# Tuning a minibinder against a Cafeteria roenbergensis isochorismatase-like protein

The target was the isochorismatase-like domain-containing protein from Cafeteria roenbergensis.

Target sequence: MASRPASKLISKAPGVVFLACDMQTRFVPLIFEMESVVRSAVTLCDTAQILGHPIIFTEQYPKAFKHTVDELKGFTTAGGGTAPVFEKSQFSMITDDVRREMDGALAAGDGSAPHAVLFGIEAHVCVQQTALQLLEDGFVVHLVADAVSSQRAADRAAALQLLASQGALVTTTESVMLGLVGGAGHKQFKDVSKRLIQHNAACYTEAGGAHWAKLESDGVTERR

Starting binder sequence: MQDEYARLGRRLIRDARRNDLPVDEVIDRGLELAEDYLEDALENNPNFTEDDFRKRLKFVRDALDDLREDGSSAEDVIMFLRYFFDEGLFRL

Here is the predicted structure of the unmutated complex.
């Protein structure tokens, strides 16, 4: 019997895992638009907690690159939260430890492909390799464009284009949040909607969301 | 240029391991090589700006300073240098 085709609607996912890649203090000064990326990552992690979805963090060699940024630390076990943090030396997040964690968290299924909400850095290295591996493993991959970046804007742009061509769903924080609830009838719609209003207020100030839109319309993300 | 510094980085790593170099020497030689690499990139790579140079130089200096202050082993420093020179994470 052929397996059921994967639904690309995240509201119909049999399981969703949030994957936060290498958002570490040492990298912050190097990453294009990292402040906005961190803001979106916080919103994604808040949404995962509201809806009860697992979050997994990775850190690349934290002895040299330090640990997950303070804004996200509270979600992690090290900061008193519940999300595990796995150290890695490979670029892809998908180590044996992370795979075991995902398998445990996504054990329930109906034969449909699980979904991953993927964000972090660098878009063209660790994020890209993670996304490609997840796609190979049959995941529906939601690549959150306003929550991924690289040192150079051009590398971020190339990664997003490549991953879209390979079947990743290039999306945004708002689209993931609203996609998860599926509509105003969801029991947690009010909580998610309230968080989205807070996110948009922070992102659509002169320093926030209008900045991303202006950079993209001016082609800056492709030149940097 | 990148190939040359990757090769020099691998040689430094090999020398550090073969001769059991003190951690401070590995740090000092690694920093010198990284500074040379970044200076060469600033001079010869038209896409590498002065802002790129300043950010990358601060990154490598701060990372090596932290490794020294933390009492890290020579092998810890070698691992950082592999990321910087050999494995291409910071390609220019």

All structures and binding outcomes here were computed rather than measured, so read them as predictions.

## 1. L89M

With L89M in place, the binder was predicted to bind about as well as the starting design, the initial reference. Leu89, in a binder loop, had only grazed target Glu122, Val125 and Gln151. Methionine settled against target Phe27 and Phe91 and made a backbone hydrogen bond to Gln151. These contacts brought no clear benefit, and leucine stayed.

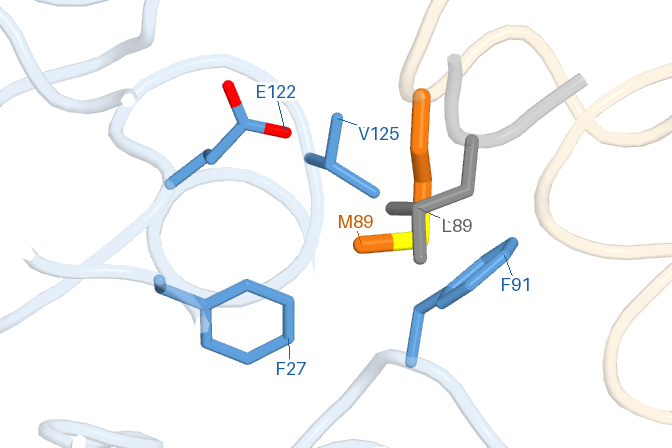
L89M near target Phe27, Phe91, Glu122 and Val125, with the old side chain gray, the new one orange and target residues blue. The close-ups each come from a single predicted structure, whose polar contacts are dashed; the discussion ignores those that don't recur across predictions.

## 2. Y83H

Relative to the reference, Y83H left predicted binding about the same. Tyr83, on binder helix 4, had rested against target Gln60, Tyr61 and Phe65, hydrogen bonding to Gln60 and the Ser89 backbone. The smaller histidine kept only the Gln60 and Phe65 interactions. A new salt bridge between binder Arg91 and target Asp155 may have compensated. The mutation was not kept.

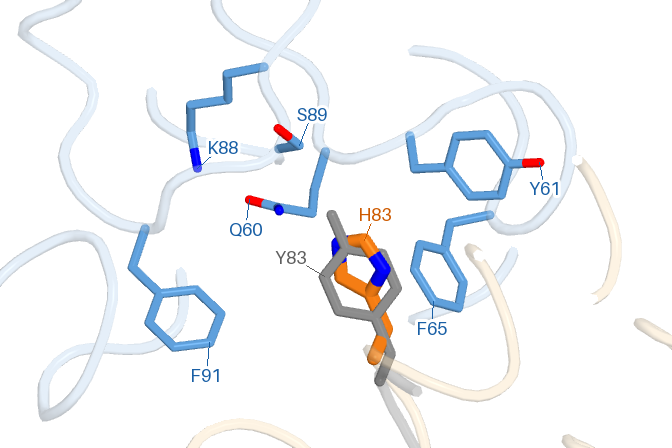
Y83H among target Gln60, Tyr61, Phe65 and Ser89.

## 3. M79R

Against the target, M79R made for a better predicted binder. Met79, on binder helix 4, had leaned on target Tyr61. Arginine preserved that contact while adding a salt bridge to target Glu87 and a hydrogen bond to Ser89. Its long stem and polar tip probably suited a spot where an aromatic ring lay beside polar groups. This variant became the reference.

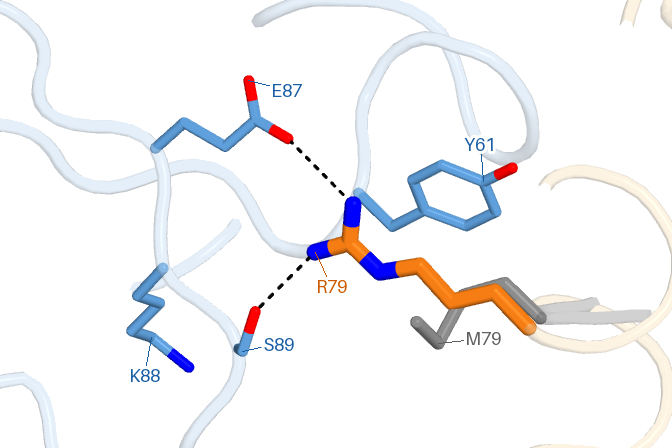
M79R beside target Tyr61, Glu87, Lys88 and Ser89.

## 4. L67A

The binder carrying L67A fell far short of the reference in predicted binding. Leu67, on binder helix 3, had nestled against target Lys63 and Ala64, whereas alanine made no lasting target contact. A lone methyl group was presumably too short to span the gap, so leucine stayed.

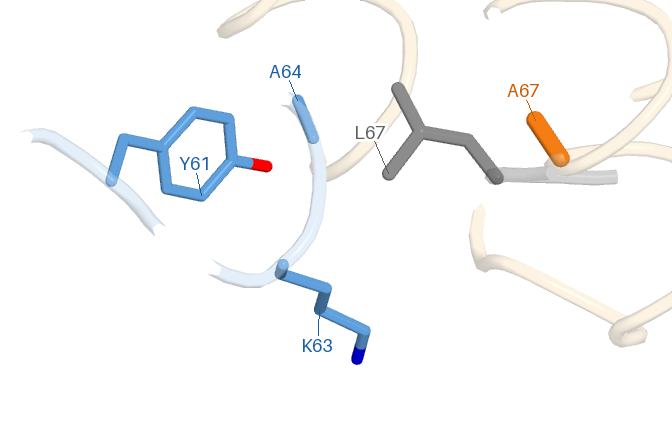
L67A facing target Tyr61, Lys63 and Ala64.

## 5. L67I

Carrying L67I, the binder was expected to attach much less firmly. Isoleucine still reached target Ala64 but lost Lys63, and the salt bridge from binder Arg79 to target Glu87 disappeared. Isoleucine matches leucine in size but branches nearer the backbone, which suggested that shape mattered here as well as bulk. The mutation was dropped.

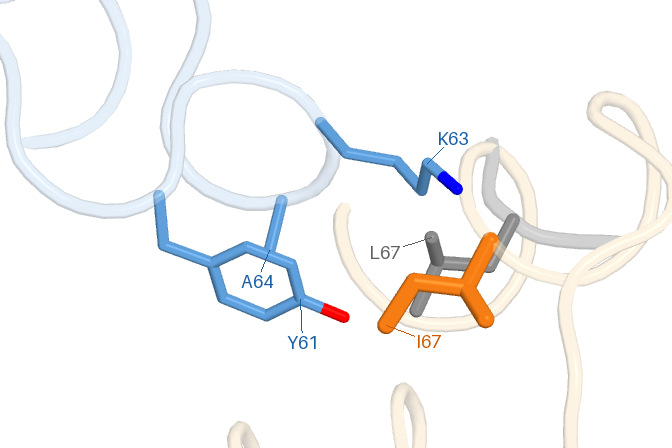
L67I facing target Tyr61, Lys63 and Ala64.

## 6. R79K

With R79K in place, modelled binding was about equal to that of the reference. Lysine on binder helix 4 retained the contact with target Tyr61 and the hydrogen bond to Ser89, but not the Glu87 salt bridge. That bridge therefore looked dispensable, leaving the Ser89 bond a likelier source of the advantage over methionine. Arginine remained.

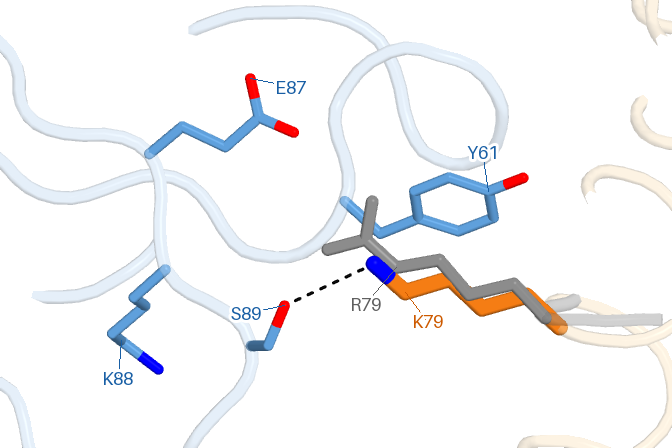
R79K beside target Tyr61, Glu87, Lys88 and Ser89.

## 7. R56Y

Relative to the reference, R56Y was predicted to bind better. Arg56, on binder helix 3, had hydrogen bonded to target Gln151. Tyrosine did the same and also lay against target Leu30. Elsewhere, binder Leu89 gained contact with target Val125, while binder Arg79 lost its bridge to target Glu87.

The ring plausibly helped by covering a hydrophobic side chain without sacrificing the polar bond. This variant, now R56Y/M79R, became the reference.

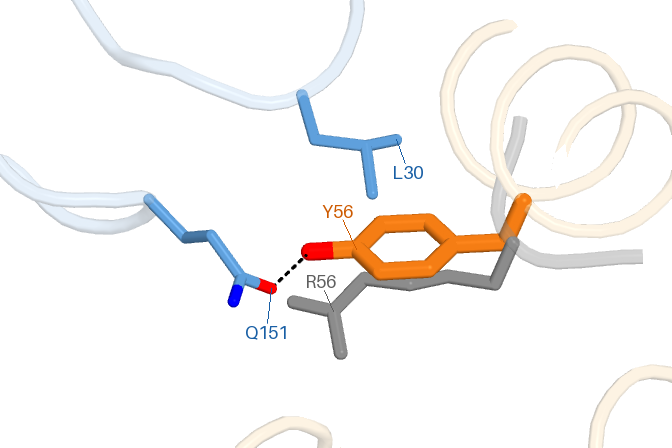
R56Y next to target Leu30 and Gln151.

## 8. D76W

D76W made for a far worse binder in the predictions. Asp76, on binder helix 4, had sat against target Lys63 in a salt bridge and made a backbone hydrogen bond to target Tyr61. Tryptophan kept the backbone bond and pressed against both residues, but could not pair with the lysine's charge. Binder Phe80 also lost contact with target Ala64. The missing charge, the added bulk or both could have been responsible, and aspartate was retained.

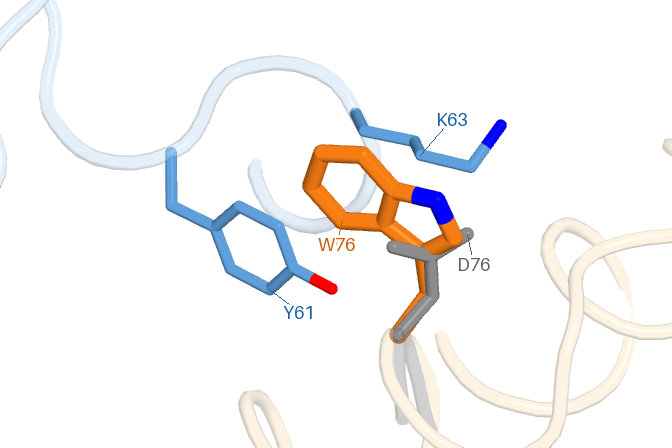
D76W next to target Tyr61 and Lys63.

## 9. A63V

The binder carrying A63V roughly matched the reference in computed binding. Ala63, on binder helix 3, had only brushed target Arg26 and Ala64, and valine made fuller contact with both. Binder Asp62 gained a salt bridge to target Arg26, and binder Asp66 came to rest against target Lys66.

However, binder Phe59 lost target Phe27, and binder Arg91 lost its backbone hydrogen bond to target Arg152. The gains and losses may have cancelled, and alanine stayed.

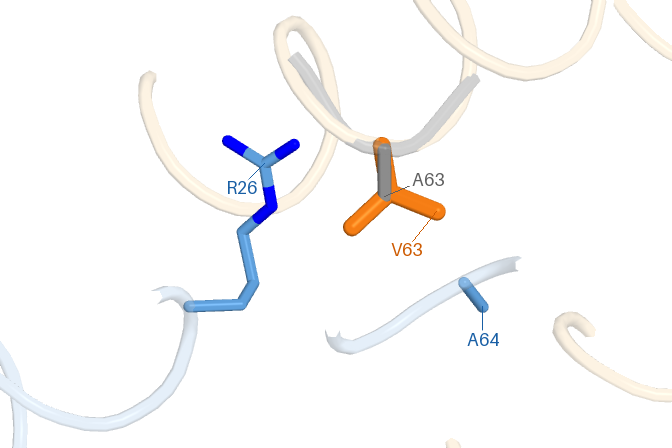
A63V facing target Arg26 and Ala64.

## 10. Y83F

Carrying Y83F, the binder was predicted to hold the target less firmly. Phenylalanine kept the ring contacts with target Gln60, Tyr61, Phe65 and Phe91, but the hydrogen bond to Gln60 was gone, suggesting that tyrosine's hydroxyl contributed. Binder Phe90 also lost target Gln151. The bridge from binder Arg79 to target Glu87 returned without making up the difference, and the mutation was dropped.

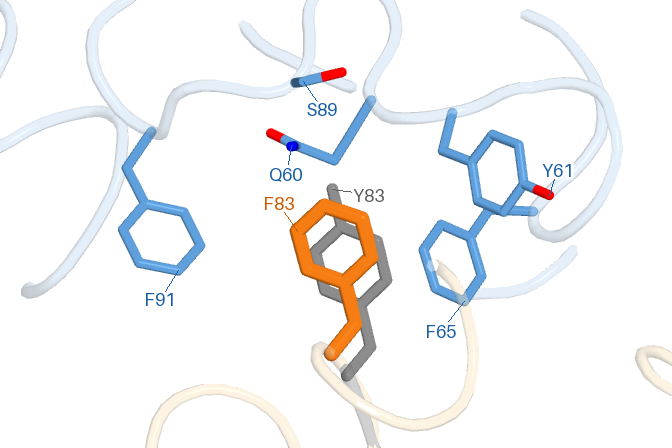
Y83F among target Gln60, Tyr61, Phe65 and Phe91.

## 11. F59I

With F59I in place, predicted binding was far weaker. Phe59, on binder helix 3, had spanned target Arg26, Phe27, Leu30 and Phe65. Isoleucine held Arg26 and Leu30 but lost the aromatic partners, probably because it lacked the reach and flat face of a ring.

Binder Leu89 also traded target Val125 for Phe65, binder Phe90 lost target Gln151, and binder Arg79 regained its bridge to target Glu87. The reference was unchanged.

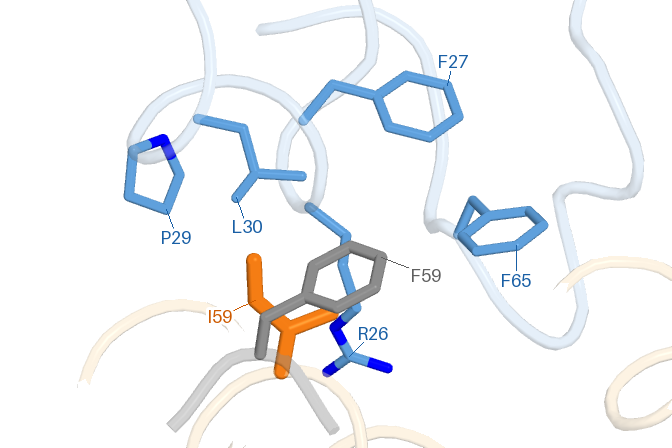
F59I among target Arg26, Phe27, Leu30 and Phe65.

## 12. F90I

Relative to the reference, F90I was expected to bind worse. Phe90, in the binder's C-terminal loop, had lain against target Leu30 and Gln151, while isoleucine merely skimmed Gln151. Binder Leu89 exchanged target Phe91 and Val125 for Phe65, and binder Arg91 lost its backbone bond to target Arg152. The phenylalanine may thus have helped position the whole loop, and it was retained.

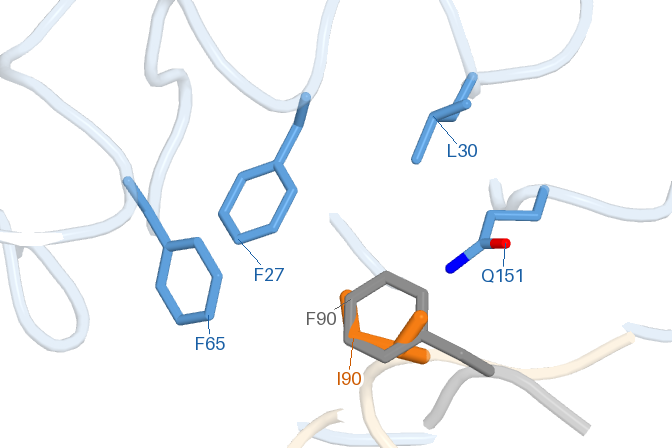
F90I near target Phe27, Leu30, Phe65 and Gln151.

## 13. Y83H

On the R56Y/M79R reference, Y83H made for a worse predicted binder. Histidine kept the hydrogen bond to target Gln60 and contacts with Gln60, Tyr61 and Phe65, but lost target Phe91. Binder Phe90 lost target Gln151, while binder Arg79 regained its bridge to target Glu87.

The same mutation had been neutral in the starting design, where binder Tyr83 had no steady contact with target Phe91 to lose. That might explain why its cost depended on the background. Tyrosine stayed.

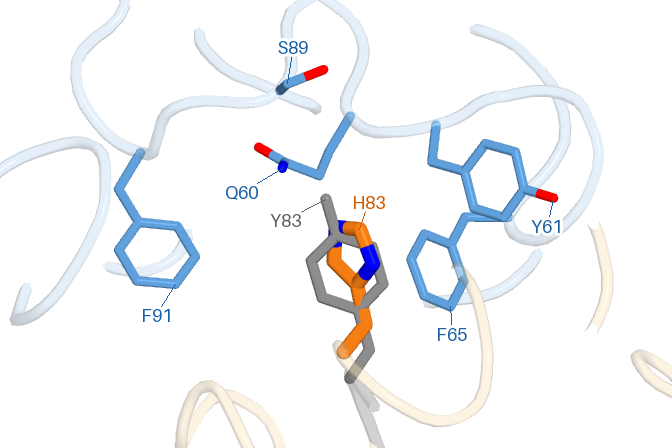
Y83H among target Gln60, Tyr61, Phe65 and Phe91.

## 14. L89Q

The binder carrying L89Q underperformed the reference in modelled binding. Like leucine, glutamine in this binder loop touched target Val125 and made a backbone hydrogen bond to Gln151. It added a hydrogen bond to target Glu122 but gave up target Phe91. The new bond apparently did not repay the lost hydrophobic contact, perhaps because an amide must shed water to enter an interface. The mutation was dropped.

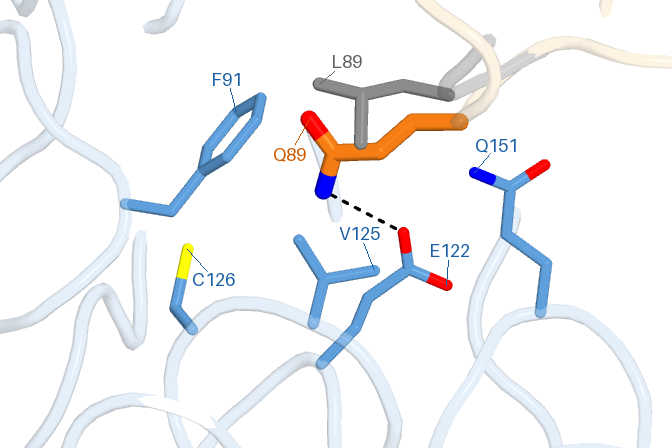
L89Q near target Phe91, Glu122, Val125 and Gln151.

## 15. L89M

Carrying L89M, the binder was predicted to attach about as firmly as the reference. Methionine kept the contact with target Phe91 and the backbone bond to Gln151, while exchanging target Val125 for Phe27. One hydrophobic contact seemed to stand in for another, and leucine remained.

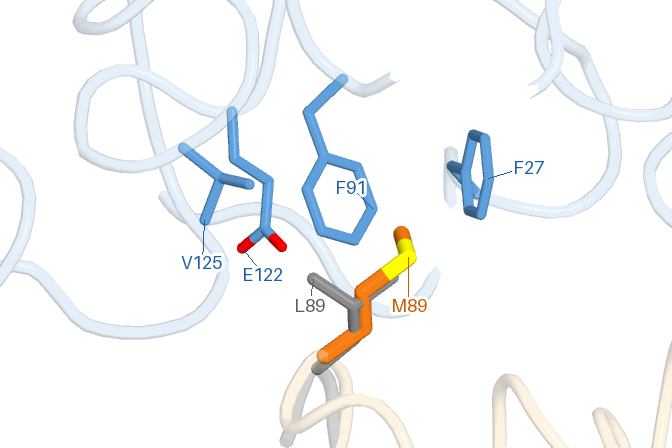
L89M near target Phe27, Phe91, Glu122 and Val125.

## The final design and what the target wants

The best design overall was R56Y/M79R, which was predicted to bind far better than the start and had a confidently modelled interface.

Final binder sequence: MQDEYARLGRRLIRDARRNDLPVDEVIDRGLELAEDYLEDALENNPNFTEDDFRKYLKFVRDALDDLREDGSSAEDVIRFLRYFFDEGLFRL

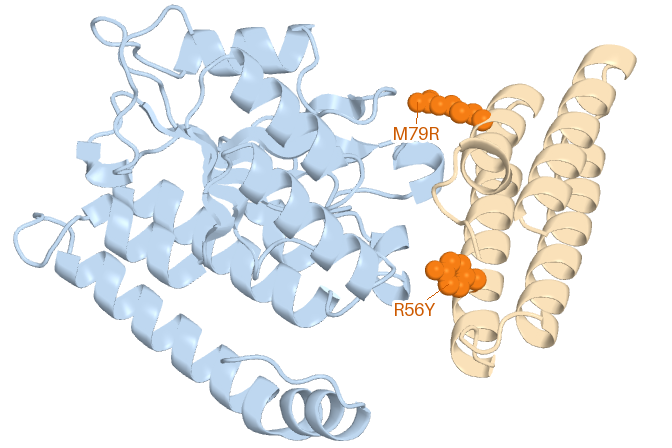
The whole final complex, with the target pale blue, the binder pale orange and the R56Y/M79R side chains as orange spheres.

The predictions favored a closely fitted hydrophobic center. On binder helix 3, that meant an aromatic Phe59 reaching target Phe27 and Phe65, and Leu67 fitting against target Lys63 and Ala64. On helix 4, binder Tyr83 supplied both a broad ring and a hydrogen bond to target Gln60. In the binder's loop, phenylalanine was preferred at 90 and either leucine or methionine at 89.

Around that center, they favored side chains combining close contact with a polar interaction: binder Tyr56 for target Leu30 and Gln151, an acidic binder Asp76 for target Lys63, and arginine or lysine at binder position 79 for target Tyr61 and Ser89. Binder Phe80 also touched target Ala64 and Phe65, and binder Asp66 formed salt bridges with target Arg26 and Lys66, though neither position was varied.

The changes most strongly disfavored were shortening or rebranching binder Leu67, replacing Phe59 with isoleucine and replacing Asp76 with tryptophan. Smaller predicted penalties came with isoleucine at 90, glutamine at 89 and, in the final background, phenylalanine or histidine at 83. Extra contacts alone were a poor guide, since several variants gained a salt bridge or hydrogen bond and were still predicted to bind worse.